A nanobody against an iclR-type helix-turn-helix domain: what the interface asked of each residue

The target was the HTH iclR-type domain-containing protein from Syntrophorhabdus sp. PtaB.Bin047, possibly one domain of a longer protein. Helix-turn-helix domains of this kind typically bind DNA.

Target sequence: MEQKKQRDYTIEVVDNAVTILLALGVPEYIQLSLKEISTTLNISSNITFRVLKTLEKRQLVEEVNGKWQVLPRTLSSPIPLPFSHDR

The binder was a nanobody, a single antibody domain that reaches its target mainly through three loops, CDR1 to CDR3.

Starting design: EVQLQASGGGLVQAGGSLRLSCAASRSISRPISMGWYRQAPGKQRELVASINNDGSTYYPDSVKGRFAISRDNAENTVYLQMNSLKPEDTAVYYCNTVDYGRRFFWGQGTQVTVSS

Structure prediction before any mutation:
């Protein structure tokens, strides 16, 4: 039928950064080491490190005792995200 | 429907063992990883074991050698064998699945209490 997929506008490094932020703060705030992030999300350690350092430079995440976490204001929104629970 | 169901918690004496299980519903297909996290009162949720699709596992030093994660791919079920339990292991334990779209799915927690 179709021989080509619909155009994909995803920028991989941006997707990795957003994915890492969401993993650390949605739906729960979680502390994860670089290895835990890389393993859990299947993103190489090198890419994960560079993304984390970029996010740190922009004050979105911080490293505390070998674990990475979102800074308190990064994902603190007055509107709850839809992944908490909706029964 | 409910995405993840965790079971197997309880009260156990220090040095004892527990085996937790968590079944993912059919609606969560093709997970890239499955794992167990725990949260003690007043603390943040932390990873205690994970297993990827290729079977590789990860454990933080606090549980390495005492906890073992395994999965039954046919049933999308993950298990956590916890041996040599310590009072410090007391927490609510949560199972987790990350699907191919990198969406996180969490189960209801199960309480593990280790008495001294």
């Amino acid at each position: 039928m179709e021989q080509k997929k619909q155009r994909d506008y995803t920028i991989e490094v941006v997707d990795n950064a957003v994915t890492i932020l969401l993993a650390l703060g949605v739906p729960e705030y979680i502390q994860l080491s670089l290895k835990e992030i890389s393993t859990t999300l299947n993103i190489s350690s090198n890419i994960t490190f560079r993304v984390l350092k970029t996010l740190e430079k922009r004050q979105l995440v911080e490293e505390v005792n070998g674990k990475w976490q979102v800074l308190p204001r990064t994902l603190s929104s007055p509107i709850p995200l839809p992944f908490s629970h909706d029964r | 429907e409910v995405q993840l169901q965790a079971s197997g918690g309880g009260l156990v004496q220090a040095g004892g063992s527990l085996r937790l299980s968590c079944a993912a519903s059919r609606s969560i297909s093709r997970p890239i990883s499955m794992g167990w996290y725990r949260q003690a009162p007043g603390k943040q949720r932390e990873l205690v074991a994970s297993i990827n699709n290729d079977g590789s596992t990860y454990y933080p030093d606090s549980v390495k050698g005492r906890f073992a994660i395994s999965r039954d791919n046919a049933e999308n079920t993950v298990y956590l064998q916890m041996n040599s339990l310590k009072p410090e292991d007391t927490a609510v334990y949560y199972c987790n699945t990350v699907d191919y779209g990198r969406r996180f799915f969490w189960g209801q927690g199960t309480q593990v209490t280790v008495s001294s």

Residues were numbered sequentially along each chain, not by an antibody scheme. Every structure and every outcome described here was computed; nothing was measured in a laboratory.

In the starting model, the nanobody sat across two target helices and the loops beside them. From CDR3, binder R102 reached target D15 with a salt bridge and N16 with a hydrogen bond, while F104 packed against A23 and L41. From CDR1, I32 packed on L41, and the S33 side chain hydrogen-bonded to the backbone of T40. In CDR2, Y58 lay against K35 and E36 and hydrogen-bonded to E36, and N52 bonded to the backbone of T39. The framework took part too: Y37 and W106 packed on I30, W106 also touched P27, R45 paired with E28, Q44 met Q31, and L47 rested on E36. Each mutant below is compared with the parent sequence, meaning the best design up to that point.

1. The first mutant carried S33Q, in CDR1. It was predicted to bind more weakly than the parent sequence, which stayed as it was. S33 had used its small polar side chain to hydrogen-bond to the backbone of target T40. Q33 was also polar, but the model could not place it reliably. The likely problem was size: glutamine is much longer than serine.

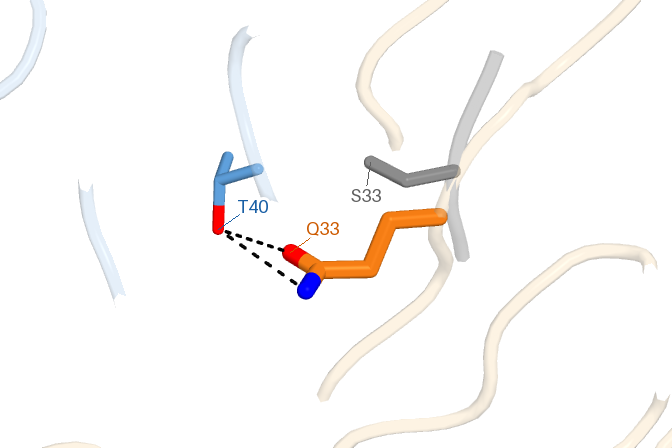
Close-up of S33Q beside target residue T40, with the old side chain in gray, the new one in orange and the target in blue. These views use one predicted model apiece and draw its polar contacts as dashes; the text counts only contacts that most of the models share.

2. Next came F104Y, in CDR3. This mutant, too, was predicted to bind worse, so F104 was kept. Both side chains packed on target A23 and L41, so the listed contacts did not separate them. What differed was one hydroxyl group, and a plausible reading is that this added polarity was unwelcome beside two nonpolar residues.

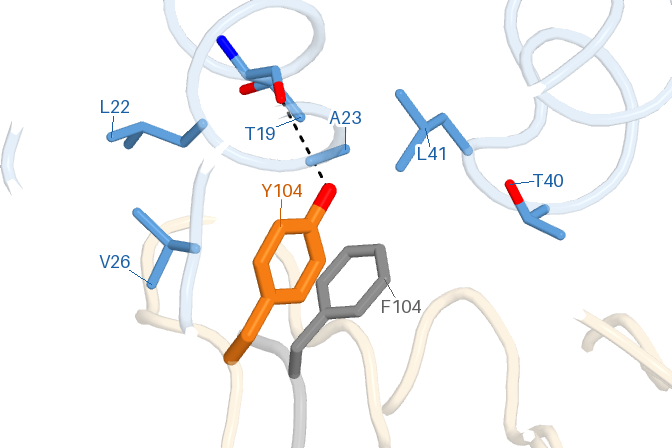
Close-up of F104Y with target residues T19, L22, A23, V26, T40 and L41.

3. The third mutant combined S33A and F104V. Its predicted binding was far weaker, and neither mutation was carried forward. A33 had no hydroxyl with which to bond to the T40 backbone, and V104 offered less surface than phenylalanine to A23 and L41. Neither new residue was placed with confidence. Both losses probably hurt, but the pair was tried together, so the damage could not be divided between them.

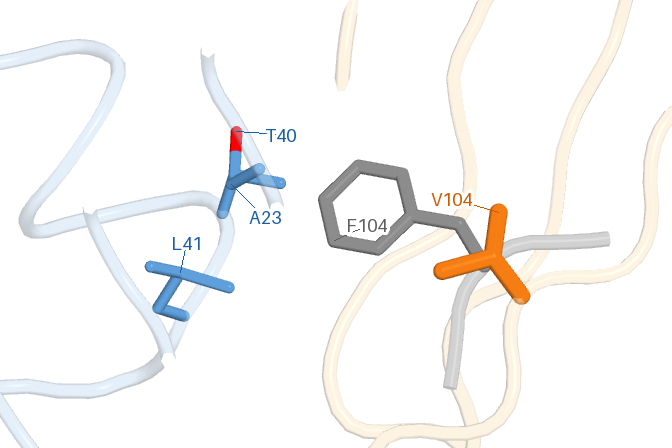
Close-up of F104V laid onto the earlier design's pose, with target residues A23, T40 and L41.

4. V98H followed, again in CDR3. The mutant was predicted to bind much worse than the parent sequence, and V98 remained. Valine had done little visible work, only grazing target T40, and no dependable position emerged for H98. Putting a larger, polar side chain where a small nonpolar one had been may have disturbed the surrounding fit, though the contacts alone did not show how.

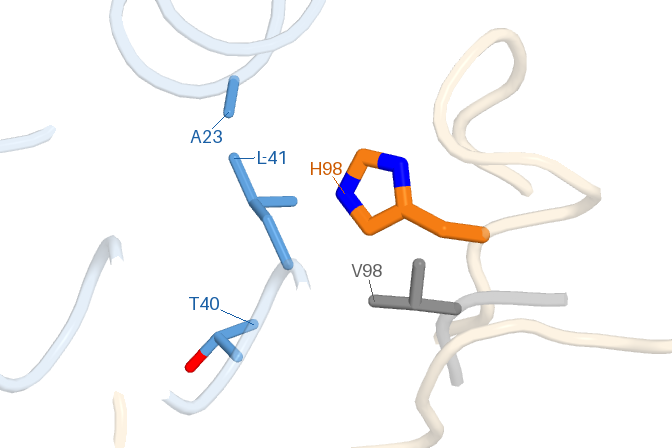
Close-up of V98H with target residues A23, T40 and L41.

5. In CDR2, the mutation was Y58I. This mutant was predicted to bind more tightly, and it became the new parent sequence. Y58 had packed on target K35 and E36 and hydrogen-bonded to E36. I58 gave up that bond but kept both packing contacts and added T39. Nearby, L47 gained contact with L32, and S50 gained a hydrogen bond to T40, while Q44 lost its bond to Q31. The inference is that nonpolar packing was worth more here than the tyrosine's hydrogen bond.

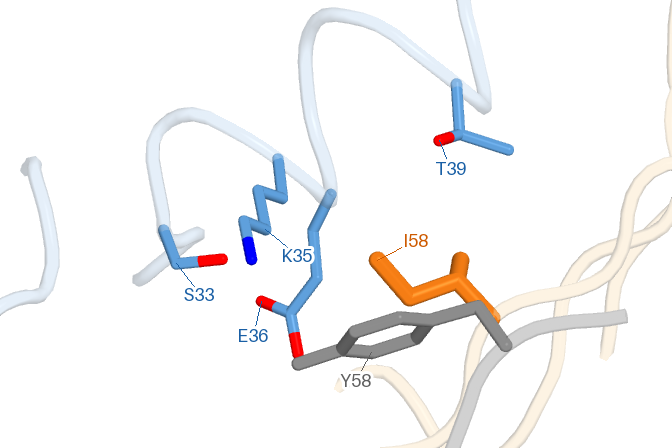
Close-up of Y58I with target residues S33, K35, E36 and T39.

6. R102T changed the CDR3 arginine. Predicted binding fell sharply, and the parent sequence kept R102. The arginine had made a salt bridge with target D15, hydrogen-bonded to N16, and packed on T19 and I43. Threonine is short and uncharged, so it could not replace the salt bridge, and its own placement was uncertain. Losing the positive charge opposite D15 was the most probable cause.

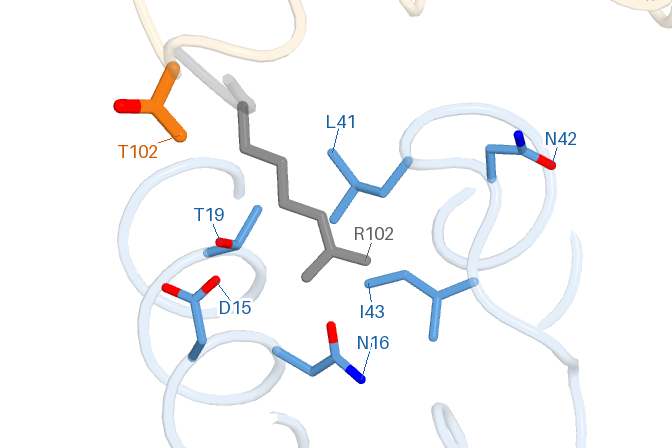
Close-up of R102T with target residues D15, N16, T19, L41, N42 and I43.

7. Position 33 came up again, this time as S33L. The mutant was predicted to bind far more weakly, and serine stayed. S33 was still hydrogen-bonding to the T40 backbone and now packed on T40 as well. Leucine's side chain cannot hydrogen-bond, and the model found no convincing place for it. That lost polar contact probably contributed.

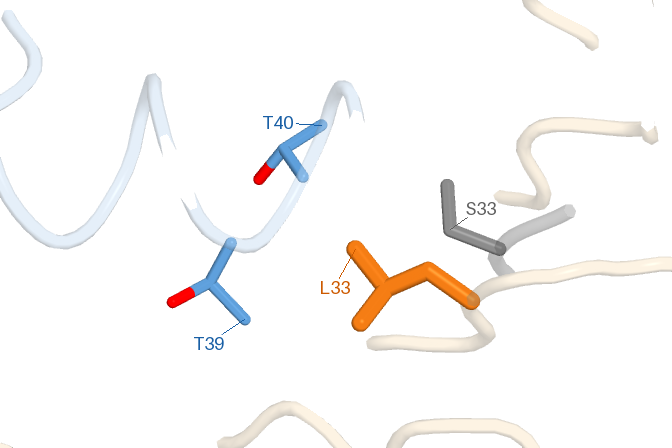
Close-up of S33L with target residues T39 and T40.

8. Two mutations arrived together: S50L in CDR2 and R102S in CDR3. The result was predicted to bind far worse, and both were dropped. S50 had hydrogen-bonded to target T40, which a leucine side chain cannot do. S102, like any uncharged residue, could not restore the salt bridge to D15. Neither replacement was placed reliably. The loss of charge at 102 was a likely contributor, but this mutant did not isolate it from the change at 50.

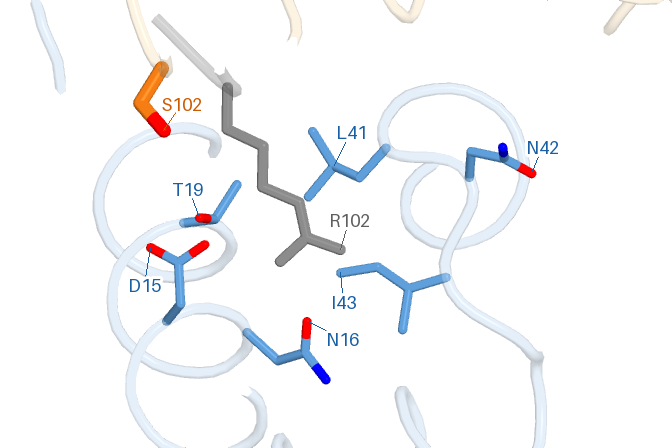
Close-up of R102S laid onto the earlier design's pose, with target residues D15, N16, T19, L41, N42 and I43.

9. Another pair was N53W, in CDR2, and R102K. Predicted binding was about the same as before, and the parent sequence was left unchanged. W53 did no more than N53 had, brushing target N42. K102 kept only the packing on T19, without the modelled salt bridge to D15 or the bond to N16. S50 also lost its bond to T40, while Q44 regained one to Q31 and V98 packed on L41. Lysine did preserve the positive charge, which may have softened the change, but with two mutations present that remained a guess.

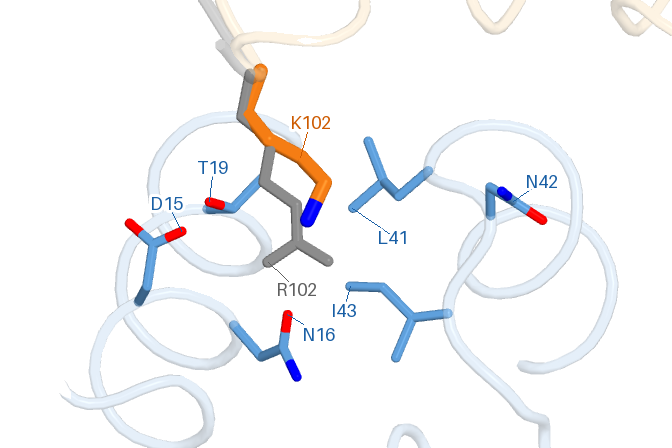
Close-up of R102K with target residues D15, N16, T19, L41, N42 and I43.

10. S56T added a single methyl group in CDR2. The mutant was predicted to bind better than its parent, so T56 was carried forward. Before and after, residue 56 made only a glancing contact with target T39. The contacts therefore did not explain the gain.

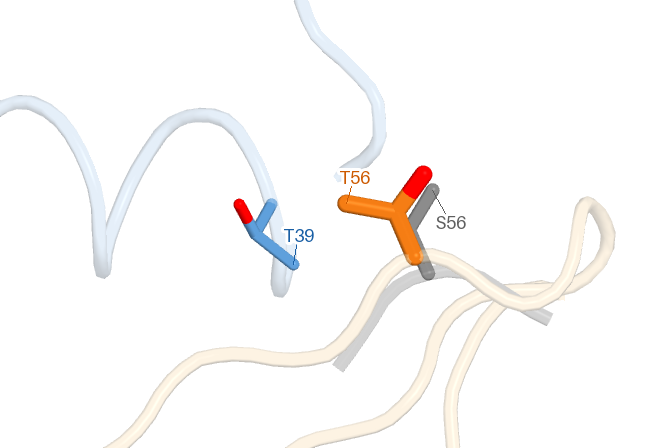
Close-up of S56T with target residue T39.

11. Y100L, in CDR3, was predicted to bind more weakly, and Y100 was retained. Neither tyrosine nor leucine held a steady contact with the target. Any effect was presumably indirect, perhaps through the shape of the loop, but the model did not reveal it.

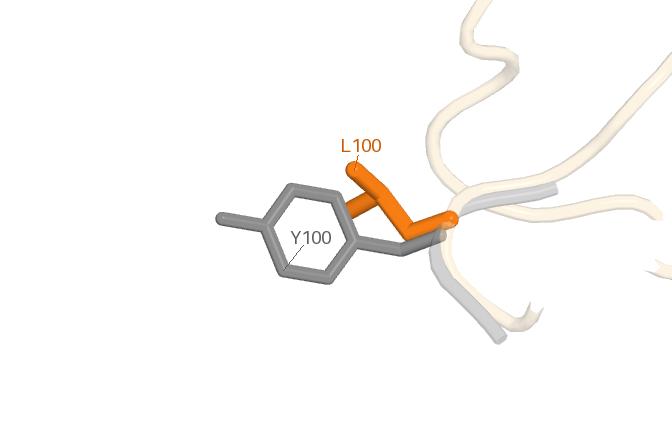
Close-up of Y100L, with no target residue close enough to be drawn.

12. The neighboring mutation, G101S, left predicted binding essentially level. It was not adopted. Residue 101 had no steady target contact as glycine or as serine, which agreed with the flat result.

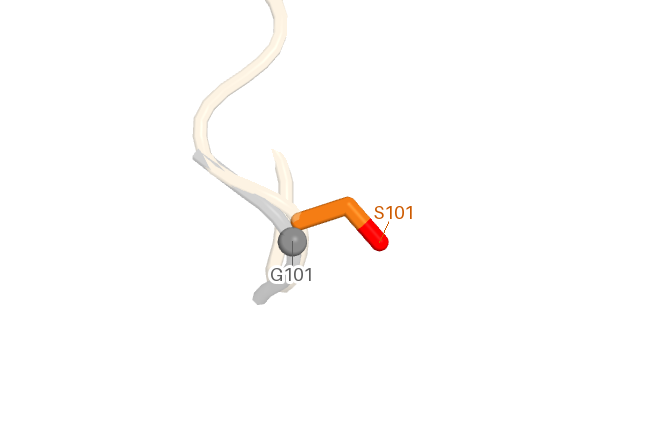
Close-up of G101S, with no target residue close enough to be drawn.

13. I32F, in CDR1, also made no clear difference to predicted binding, and I32 stayed. Isoleucine had packed on target L41; phenylalanine packed instead on T40 and N42. Elsewhere, N52 gained a hydrogen bond to the T39 backbone but lost its packing there, S50 lost its bond to T40, and Q44 packed on Y29. Gains and losses appeared roughly to offset each other.

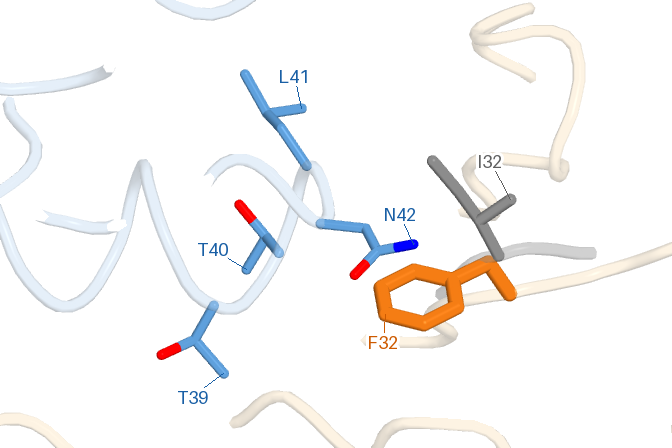
Close-up of I32F with target residues T39, T40, L41 and N42.

14. The next mutant joined I58L, in CDR2, with V98F, in CDR3. It was predicted to bind more tightly, and both mutations entered the parent sequence. L58 packed on target K35, E36 and T39, where I58 had most recently met only E36 and T39. F98 packed on T19 and L41, where V98 had merely skimmed T40. R45 gained backbone-to-backbone hydrogen bonds with Y29 and Q31, and N52 bonded to the T39 backbone. In exchange, I32 lost L41, L47 lost L32, and S50 lost T40. Greater nonpolar contact was a reasonable explanation, but the pair did not show which mutation mattered more.

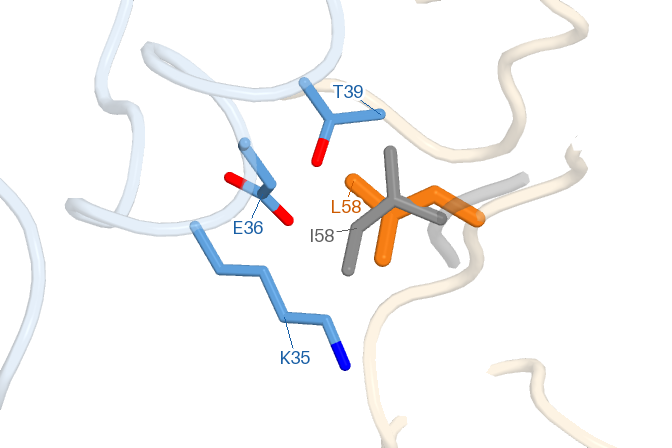
Close-up of I58L with target residues K35, E36 and T39.

15. G101S was tried again, now in the updated parent sequence. Once more, predicted binding was about unchanged, and glycine was kept. Residue 101 still had no steady target contact, so the new surroundings had not given it a visible role.

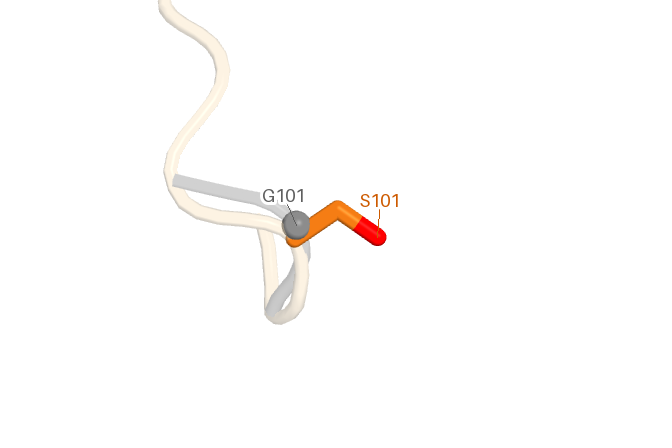
Close-up of G101S in the updated parent sequence, with no target residue close enough to be drawn.

16. F98L tested the new CDR3 phenylalanine by itself. The mutant was predicted to bind worse, and F98 was kept. Phenylalanine had packed on both T19 and L41, whereas leucine reached only L41. Leucine is nonpolar too, so the larger aromatic side chain probably made the difference.

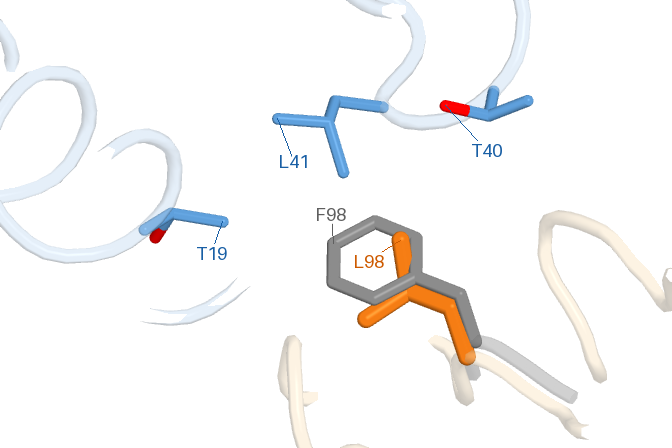
Close-up of F98L with target residues T19, T40 and L41.

The best design overall was therefore the one from mutant 14, which differed from the start by S56T, Y58L and V98F.

Final design: EVQLQASGGGLVQAGGSLRLSCAASRSISRPISMGWYRQAPGKQRELVASINNDGTTLYPDSVKGRFAISRDNAENTVYLQMNSLKPEDTAVYYCNTFDYGRRFFWGQGTQVTVSS

It was predicted to bind far better than the starting design, and its interface was modelled with moderate confidence.

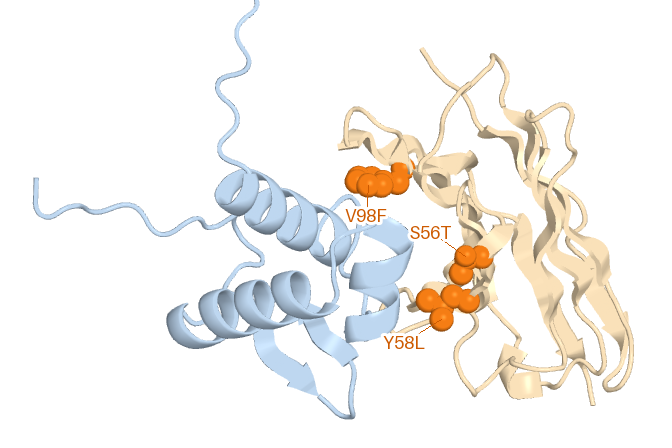
The whole final complex, with the target in pale blue, the binder in pale orange, and the side chains that differ from the start as orange spheres.

What this target wanted from a binder, as far as these predictions go, was a nonpolar center with a few well-placed polar contacts.

In CDR3, the predictions favored phenylalanine at 98 and 104, against target T19, L22, A23 and L41. Leucine at 98 and tyrosine at 104 were each weaker alone, and histidine was much worse than the original valine at 98. At 102, they favored arginine, facing D15 and N16. Threonine alone was far worse, serine was far worse alongside S50L, and lysine held level only in company with N53W, so it remained an uncertain substitute.

In CDR1, position 33 favored a small side chain able to hydrogen-bond to the T40 backbone. Glutamine and leucine both did worse there, and so did alanine in a double mutant. In CDR2, position 58 favored a nonpolar side chain against K35, E36 and T39. Isoleucine clearly improved on tyrosine, but leucine's advantage over isoleucine was never isolated from V98F. T56 was also favored, without a visible reason.

The framework contacts from Y37, Q44, R45, L47 and W106 around the 27 to 36 stretch of the target were never varied, so keeping them was the cautious choice rather than a tested rule. The changes to avoid were uncharged residues at 102, bulky or nonpolar ones at 33, and added polarity at 98 or 104. Y100 was best left alone even though it made no steady contact, while G101S and I32F offered no predicted gain.